Scientist: The target is the medium/long-chain acyl-CoA thioesterase YigI from Parvularculaceae: MRQDIRDTFEQITTARGFTKESGFHVRDFEEGYVALEVAPKESLVQFMGYVHAGVVTGLADHAAGACYASVLPEGKACLTVELKINFMKPAEGDMLVAEATALSRGRSIGVVRSDVWAEKDGARAMVATALVTLKSISL

The starting binder is a nanobody: QLQLVESGGGLVQAGGSLRLSCTASGSSNVMGWFRQGPGKEREFVASIYSGSGYTYYVDSVKGRFTISRDNAKNTLYLQMNSLKSEDTAVYYCAAIGYRGTEYYDHWGKGTRVTVSS

Predicted complex (target, then binder):
């Protein structure tokens, strides 16, 4: 059952649009916890060769949405209402990983922390941290 | 607080095998093994996600070491095969926390592995 929900989020992530074109993939998925990854590539970089802040923000936001959705009942989805992100280091490495953890699991409003890590040979550095407020919606 | 207790270390001849265990007092979404050899800095060995079972290994142990976990028992394993003298180290169990800028912030006391010729 958890595997089916994980596969659904992977399908949503890879089927179309910004997340597909950016190459986002689900690395791990549990109730209240989502890890989402993207491999840096030329189409994602800004002028100096770092991954664009918009991509880092998109990774953090998509992970947060999946995370809150994972604690919502069937027939519910969510939309981001507010996102605050701080960029602490240039985004470069072998992989970027957003890890989203549900801080508040309200029926109508969720609050999720989404941290983005740059990964190289298992070593990690935090490149951004976000606090995301989401509202639930009926499908 | 999450507590991690390693066991299974010991003396083994080169080419031999050893299995390390780490019992956790609660769950963590990512757990891993690190090691610190004599006069060296602590280095990453392997990690595993609790949901997907996604694993990651440092190149020097790929094909020889296998990380696994039993989520029901909150227990992490490291199967070490084809051991070499370079694998001599104190092995530490680690788990992620969600505070600060450090990825792993829960650590065990370590278990010593000595590989003899």

Where does it sit?

Colleague: Mostly against the target's strands, where charged Arg27, Asp28, Glu30, Glu99 and Arg124 mix with Tyr33, Ala35 and Trp117. It also reaches a target loop at Gly122. All structures and outcomes here are computed predictions, and none is measured in an assay. Numbering runs sequentially along each chain rather than following an antibody scheme.

Scientist: The first round is Tyr103Ile. What does that tyrosine do?

Colleague: It hydrogen-bonds to the target's Glu99 and Arg124 and rests against both, as well as Trp117. The mutant ranks far lower than the baseline, meaning the best design so far, and has no reliable placement on the target. Isoleucine lacks both the ring and the hydroxyl, which probably explains the loss.

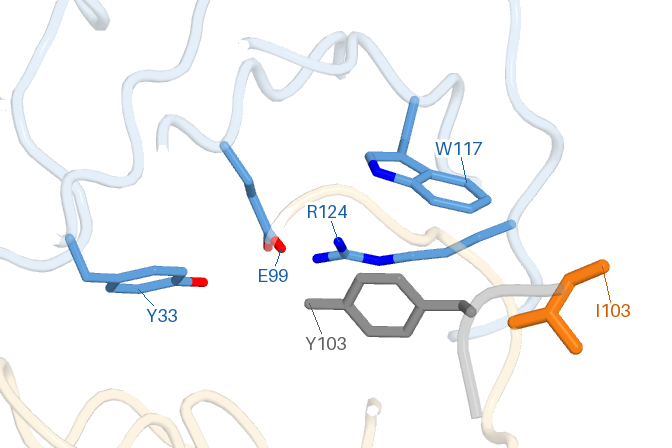
Tyr103Ile beside the target's Glu99, Trp117 and Arg124, with the old side chain gray, the new one orange and target residues blue. Here and below, any dashes link polar atoms that lie close in one sampled model; only those that persist from model to model count as bonds in the text.

Scientist: What about Tyr56Leu?

Colleague: The binder's Tyr56 lies against the target loop at Gly122. With leucine, the design ranks far lower and its position becomes uncertain. A shorter, branched side chain may cover that loop less well than a flat ring.

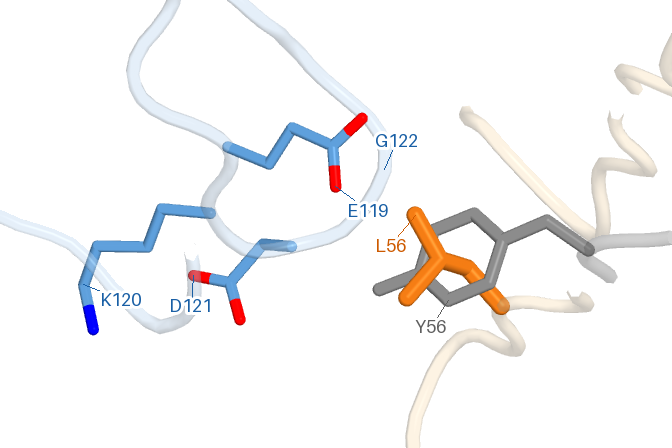
Tyr56Leu near the target's Glu119, Asp121 and Gly122.

Scientist: And Ile96Phe?

Colleague: Ile96 touches the ring of the target's Tyr33. Phenylalanine ranks far lower, leaving no trustworthy complex to inspect. Aromatic rings can stack, but they need room, and this position may have too little.

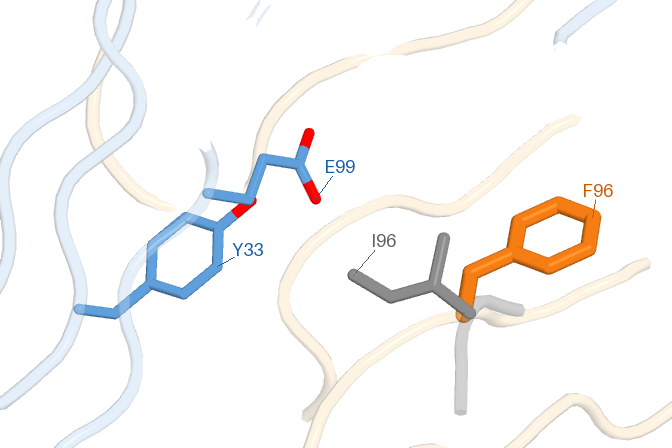
Ile96Phe with the target's Tyr33 and Glu99.

Scientist: How does Ile96Val fare?

Colleague: This trims a carbon from the same isoleucine beside the target's Tyr33. It ranks higher and becomes the baseline. Val96 makes no consistent contact with the target, so the contacts don't explain the gain. Given the phenylalanine result, less bulk may let the surrounding residues settle better.

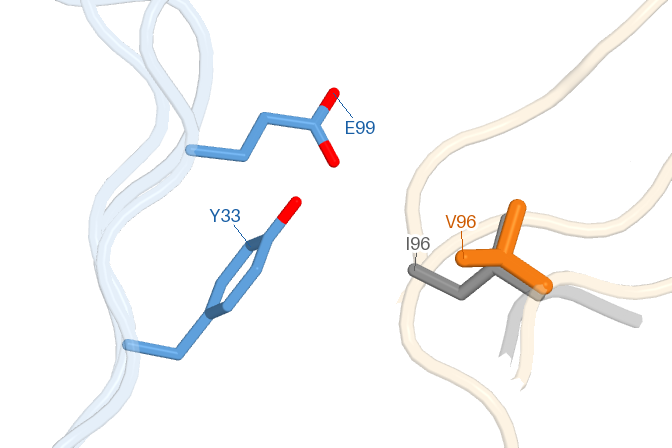
Ile96Val with the target's Tyr33 and Glu99.

Scientist: What happens with Gly51Arg?

Colleague: The binder's Gly51 uses its backbone to hydrogen-bond to the target's Asp28 and Glu30. The mutation ranks far lower, with no dependable docking. Arginine complements those acids in charge, but its bulk or its more restricted backbone may prevent the close approach that glycine allows.

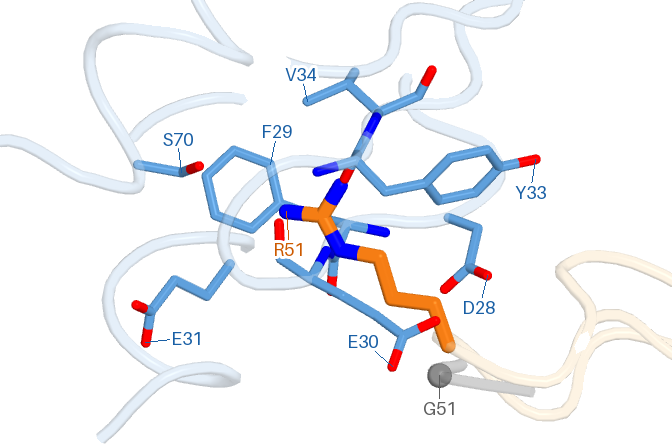
Gly51Arg near the target's Asp28, Phe29, Glu30 and Tyr33.

Scientist: Suppose the mutation is Tyr103Trp.

Colleague: That replaces the tyrosine lying against the target's Trp117 and bonding to Glu99 and Arg124. The result ranks far lower, and the arrangement of the chains is uncertain. An aromatic ring alone seems insufficient, since tryptophan is larger and cannot reproduce tyrosine's hydroxyl.

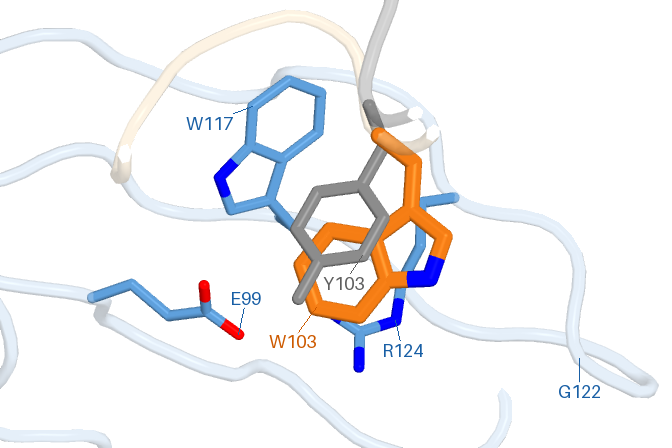
Tyr103Trp among the target's Glu99, Trp117 and Arg124.

Scientist: What does Asn29Val change?

Colleague: The binder's Asn29 hydrogen-bonds to the target's Glu30 and leans on Tyr33. Valine ranks far lower and yields no convincing placement. It cannot donate a side-chain hydrogen bond, so it may cover the carboxylate without giving it a partner.

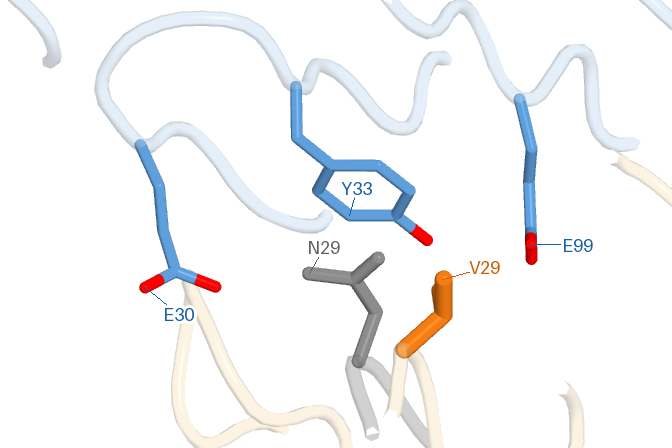
Asn29Val near the target's Glu30 and Tyr33.

Scientist: How about Tyr98Arg?

Colleague: In this baseline, Tyr98 hydrogen-bonds to the target's Tyr33 and Glu99, rests on Tyr33, and bonds through its backbone to Arg113. Arginine ranks far lower, with no contacts that can be read confidently. The prospect of a charge pair with Glu99 apparently doesn't make up for the tyrosine's fit.

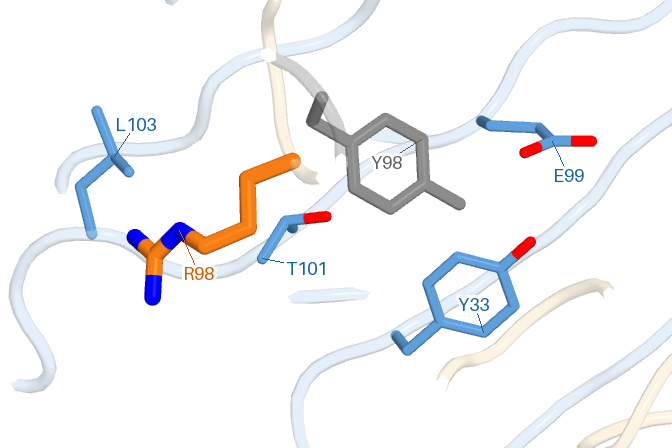
Tyr98Arg with the target's Tyr33, Glu99, Thr101 and Leu103.

Scientist: And Ser50Arg?

Colleague: The binder's Ser50 hydrogen-bonds to the target's Glu30. This design ranks higher, so the baseline now carries Arg50 along with Val96. Arg50 forms a salt bridge with Glu30. Elsewhere, the binder's Tyr49 loses its contact with the target's Tyr33, and Tyr98 loses its backbone bond to the target's Arg113. The new charge pair plausibly outweighs those losses.

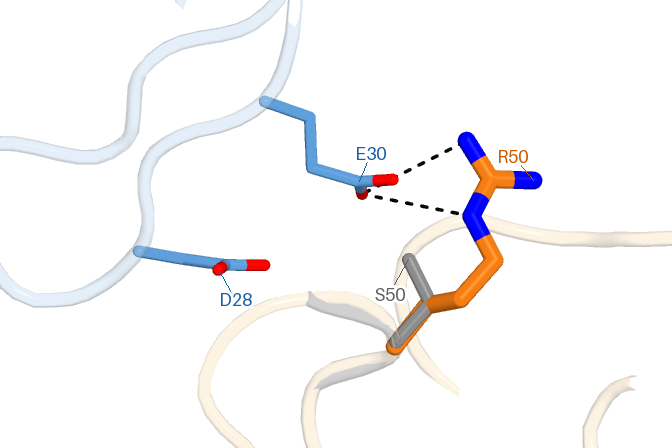
Ser50Arg beside the target's Asp28 and Glu30.

Scientist: What does Tyr49Ala do to that baseline?

Colleague: Tyr49 hydrogen-bonds to the target's Arg27, Glu99 and Arg124 while lying across Arg27, Asp28 and Ala35. With alanine it ranks far lower, and the nanobody cannot be placed reliably. A methyl group probably leaves both a gap and unsatisfied polar groups in the middle of the site.

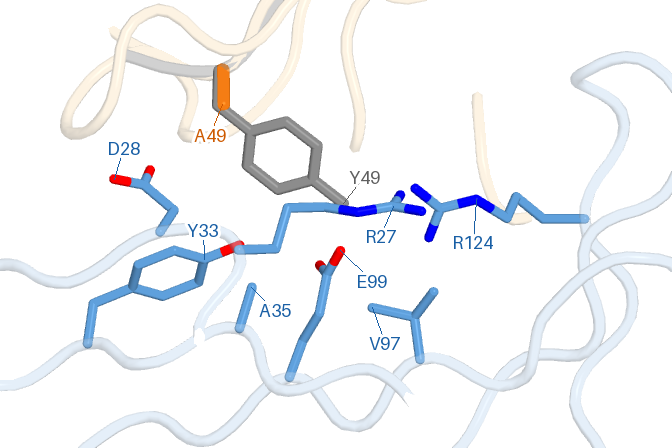
Tyr49Ala among the target's Arg27, Asp28, Ala35, Glu99 and Arg124.

Scientist: What about Tyr103Ala?

Colleague: Tyr103 still bonds to the target's Glu99 and Arg124 and sits against Trp117. The alanine version ranks far lower. Ala103 touches Trp117 and Arg124, but the hydrogen bonds are gone. The binder's Tyr49 also loses its bond to Arg124, while the binder's Thr101 gains a contact with the target's Met88. This suggests that Tyr103 helps hold Arg124 in place for Tyr49.

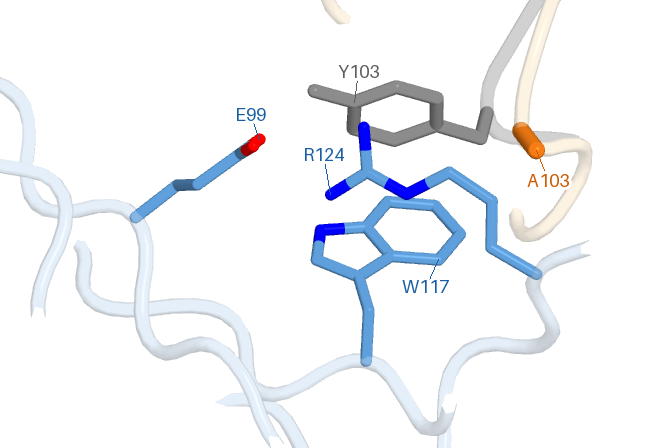
Tyr103Ala with the target's Glu99, Trp117 and Arg124.

Scientist: How does Ser52Tyr turn out?

Colleague: Ser52 nestles against the target's Asp28, bonding to it through both side chain and backbone, and also hydrogen-bonds to the backbone of Arg27. Tyrosine ranks far lower. It reaches the target's Arg6 and Phe29 and keeps the backbone bond to Asp28, but serine's side-chain bonds disappear. The added surface seems a poor trade for a small, well-placed hydroxyl.

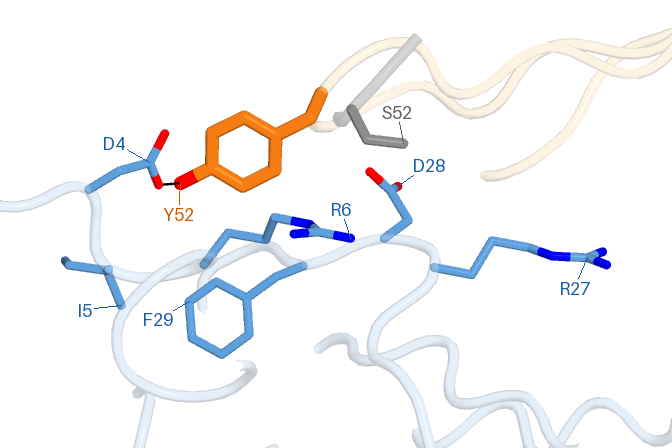
Ser52Tyr near the target's Arg6, Arg27, Asp28 and Phe29.

Scientist: What does Tyr98Arg give now that Arg50 is present?

Colleague: Here Tyr98 simply hydrogen-bonds to the target's Glu99. Its replacement again ranks far lower, without a credible docked arrangement. The tyrosine's shape may matter more than its sparse contacts suggest.

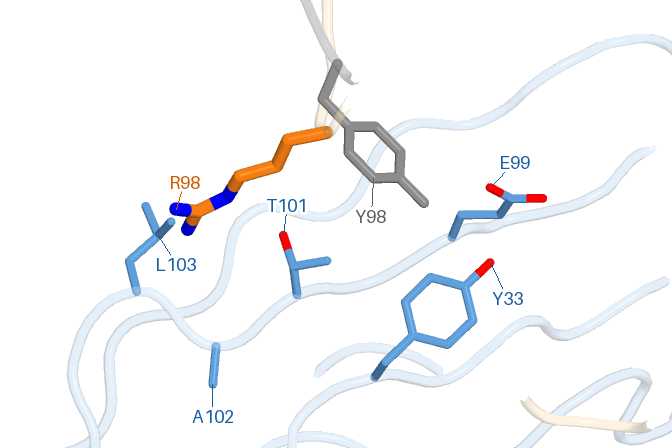
Tyr98Arg beside the target's Tyr33, Glu99, Thr101 and Ala102.

Scientist: And Tyr56Phe?

Colleague: Tyr56 now rests against the target's Asp121 and Gly122. Removing its hydroxyl leaves the rank about the same, and the baseline keeps tyrosine. Phe56 still touches Gly122, and the binder's Tyr98 regains its backbone bond to the target's Arg113. The hydroxyl looks dispensable here.

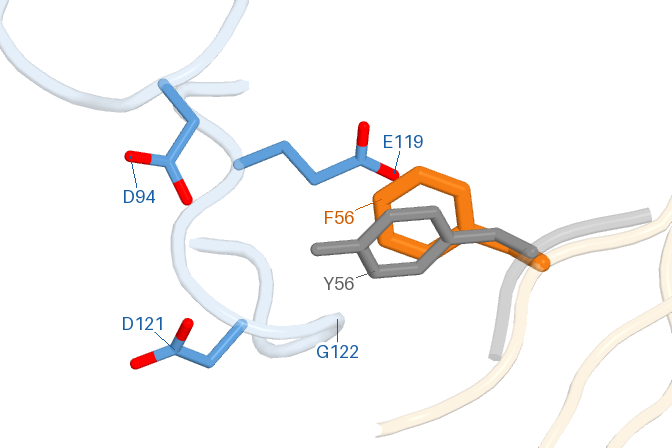
Tyr56Phe near the target's Glu119, Asp121 and Gly122.

Scientist: Where does Tyr103Thr land?

Colleague: It swaps the tyrosine that meets the target's Glu99, Trp117 and Arg124 for a short side chain bearing a hydroxyl. It ranks far lower, and its placement is unresolved. Threonine probably cannot reach as far. Taken together, the replacements at this position suggest a need for both the ring and the hydroxyl at its tip.

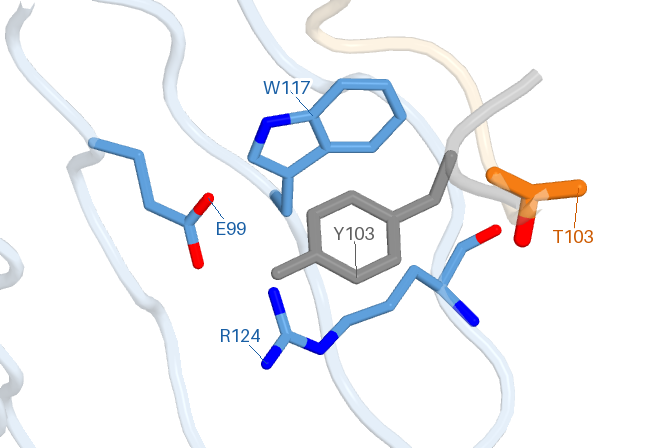
Tyr103Thr with the target's Glu99, Trp117 and Arg124.

Scientist: What comes of Tyr56Arg?

Colleague: This removes the ring that lies on the target's Asp121 and Gly122. The design ranks about level with the baseline, which stays unchanged. Arg56 presses against the target's Glu119 and forms a salt bridge with it, but also approaches the target's positive Arg27, so attraction and repulsion may cancel. Like tyrosine and phenylalanine, arginine offers reach and a flat group, perhaps what leucine lacks.

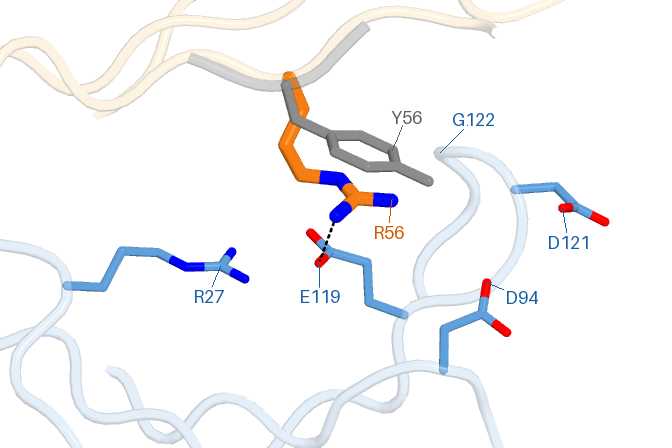
Tyr56Arg among the target's Arg27, Glu119, Asp121 and Gly122.

Scientist: And Val30Ile?

Colleague: The binder's Val30 only grazes the target's Tyr33 and Glu99. Isoleucine ranks lower, so valine stays. Ile30 is just as marginal a contact, and the binder's Tyr49 regains its contact with Tyr33. Those contacts don't account for the drop.

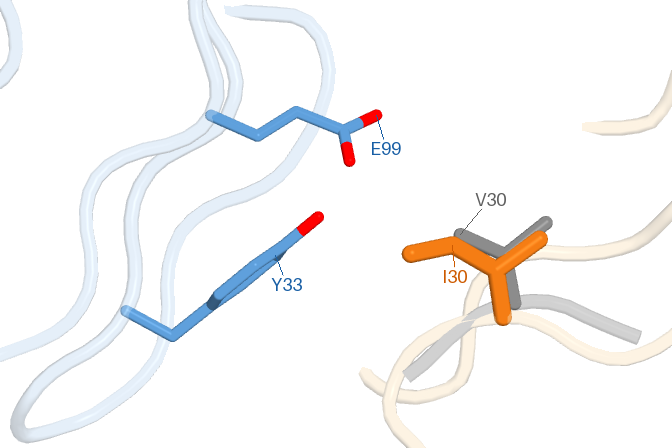
Val30Ile near the target's Tyr33 and Glu99.

Scientist: Which design is best overall?

Colleague: The one carrying Ser50Arg and Ile96Val: QLQLVESGGGLVQAGGSLRLSCTASGSSNVMGWFRQGPGKEREFVASIYRGSGYTYYVDSVKGRFTISRDNAKNTLYLQMNSLKSEDTAVYYCAAVGYRGTEYYDHWGKGTRVTVSS

It ranks far higher than the starting nanobody, and its predicted interface is moderately confident.

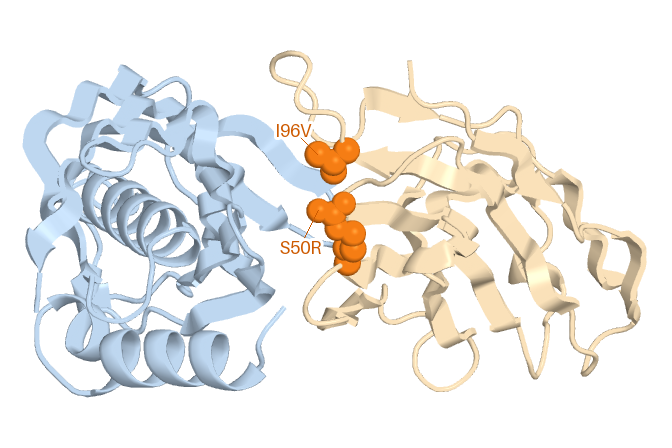
The final complex, with the target pale blue, the binder pale orange and the Ser50Arg and Ile96Val side chains as orange spheres.

Scientist: So what does this target want from a binder?

Colleague: The predictions favor tyrosines at binder positions 49, 98 and 103. All hydrogen-bond to the target's Glu99, with Tyr49 and Tyr103 also sharing Arg124 and laying their rings against the strands. Every replacement tried at these positions ranks far lower.

Along the target's Arg27, Asp28 and Glu30, they favor compact binder residues that hydrogen-bond at close range: Asn29, Gly51 and Ser52. Positive charge helps at position 50, where arginine pairs with Glu30, but a nearby acid is no guarantee, as arginine at 51 and 98 shows.

Binder position 56 is more forgiving, accepting tyrosine, phenylalanine or arginine, though not leucine. At positions 30 and 96, valine is preferred to the larger side chains tried. For predicted binding, avoid adding bulk there or at 51 and 52, and avoid trading a well-placed hydrogen bond for more hydrophobic surface.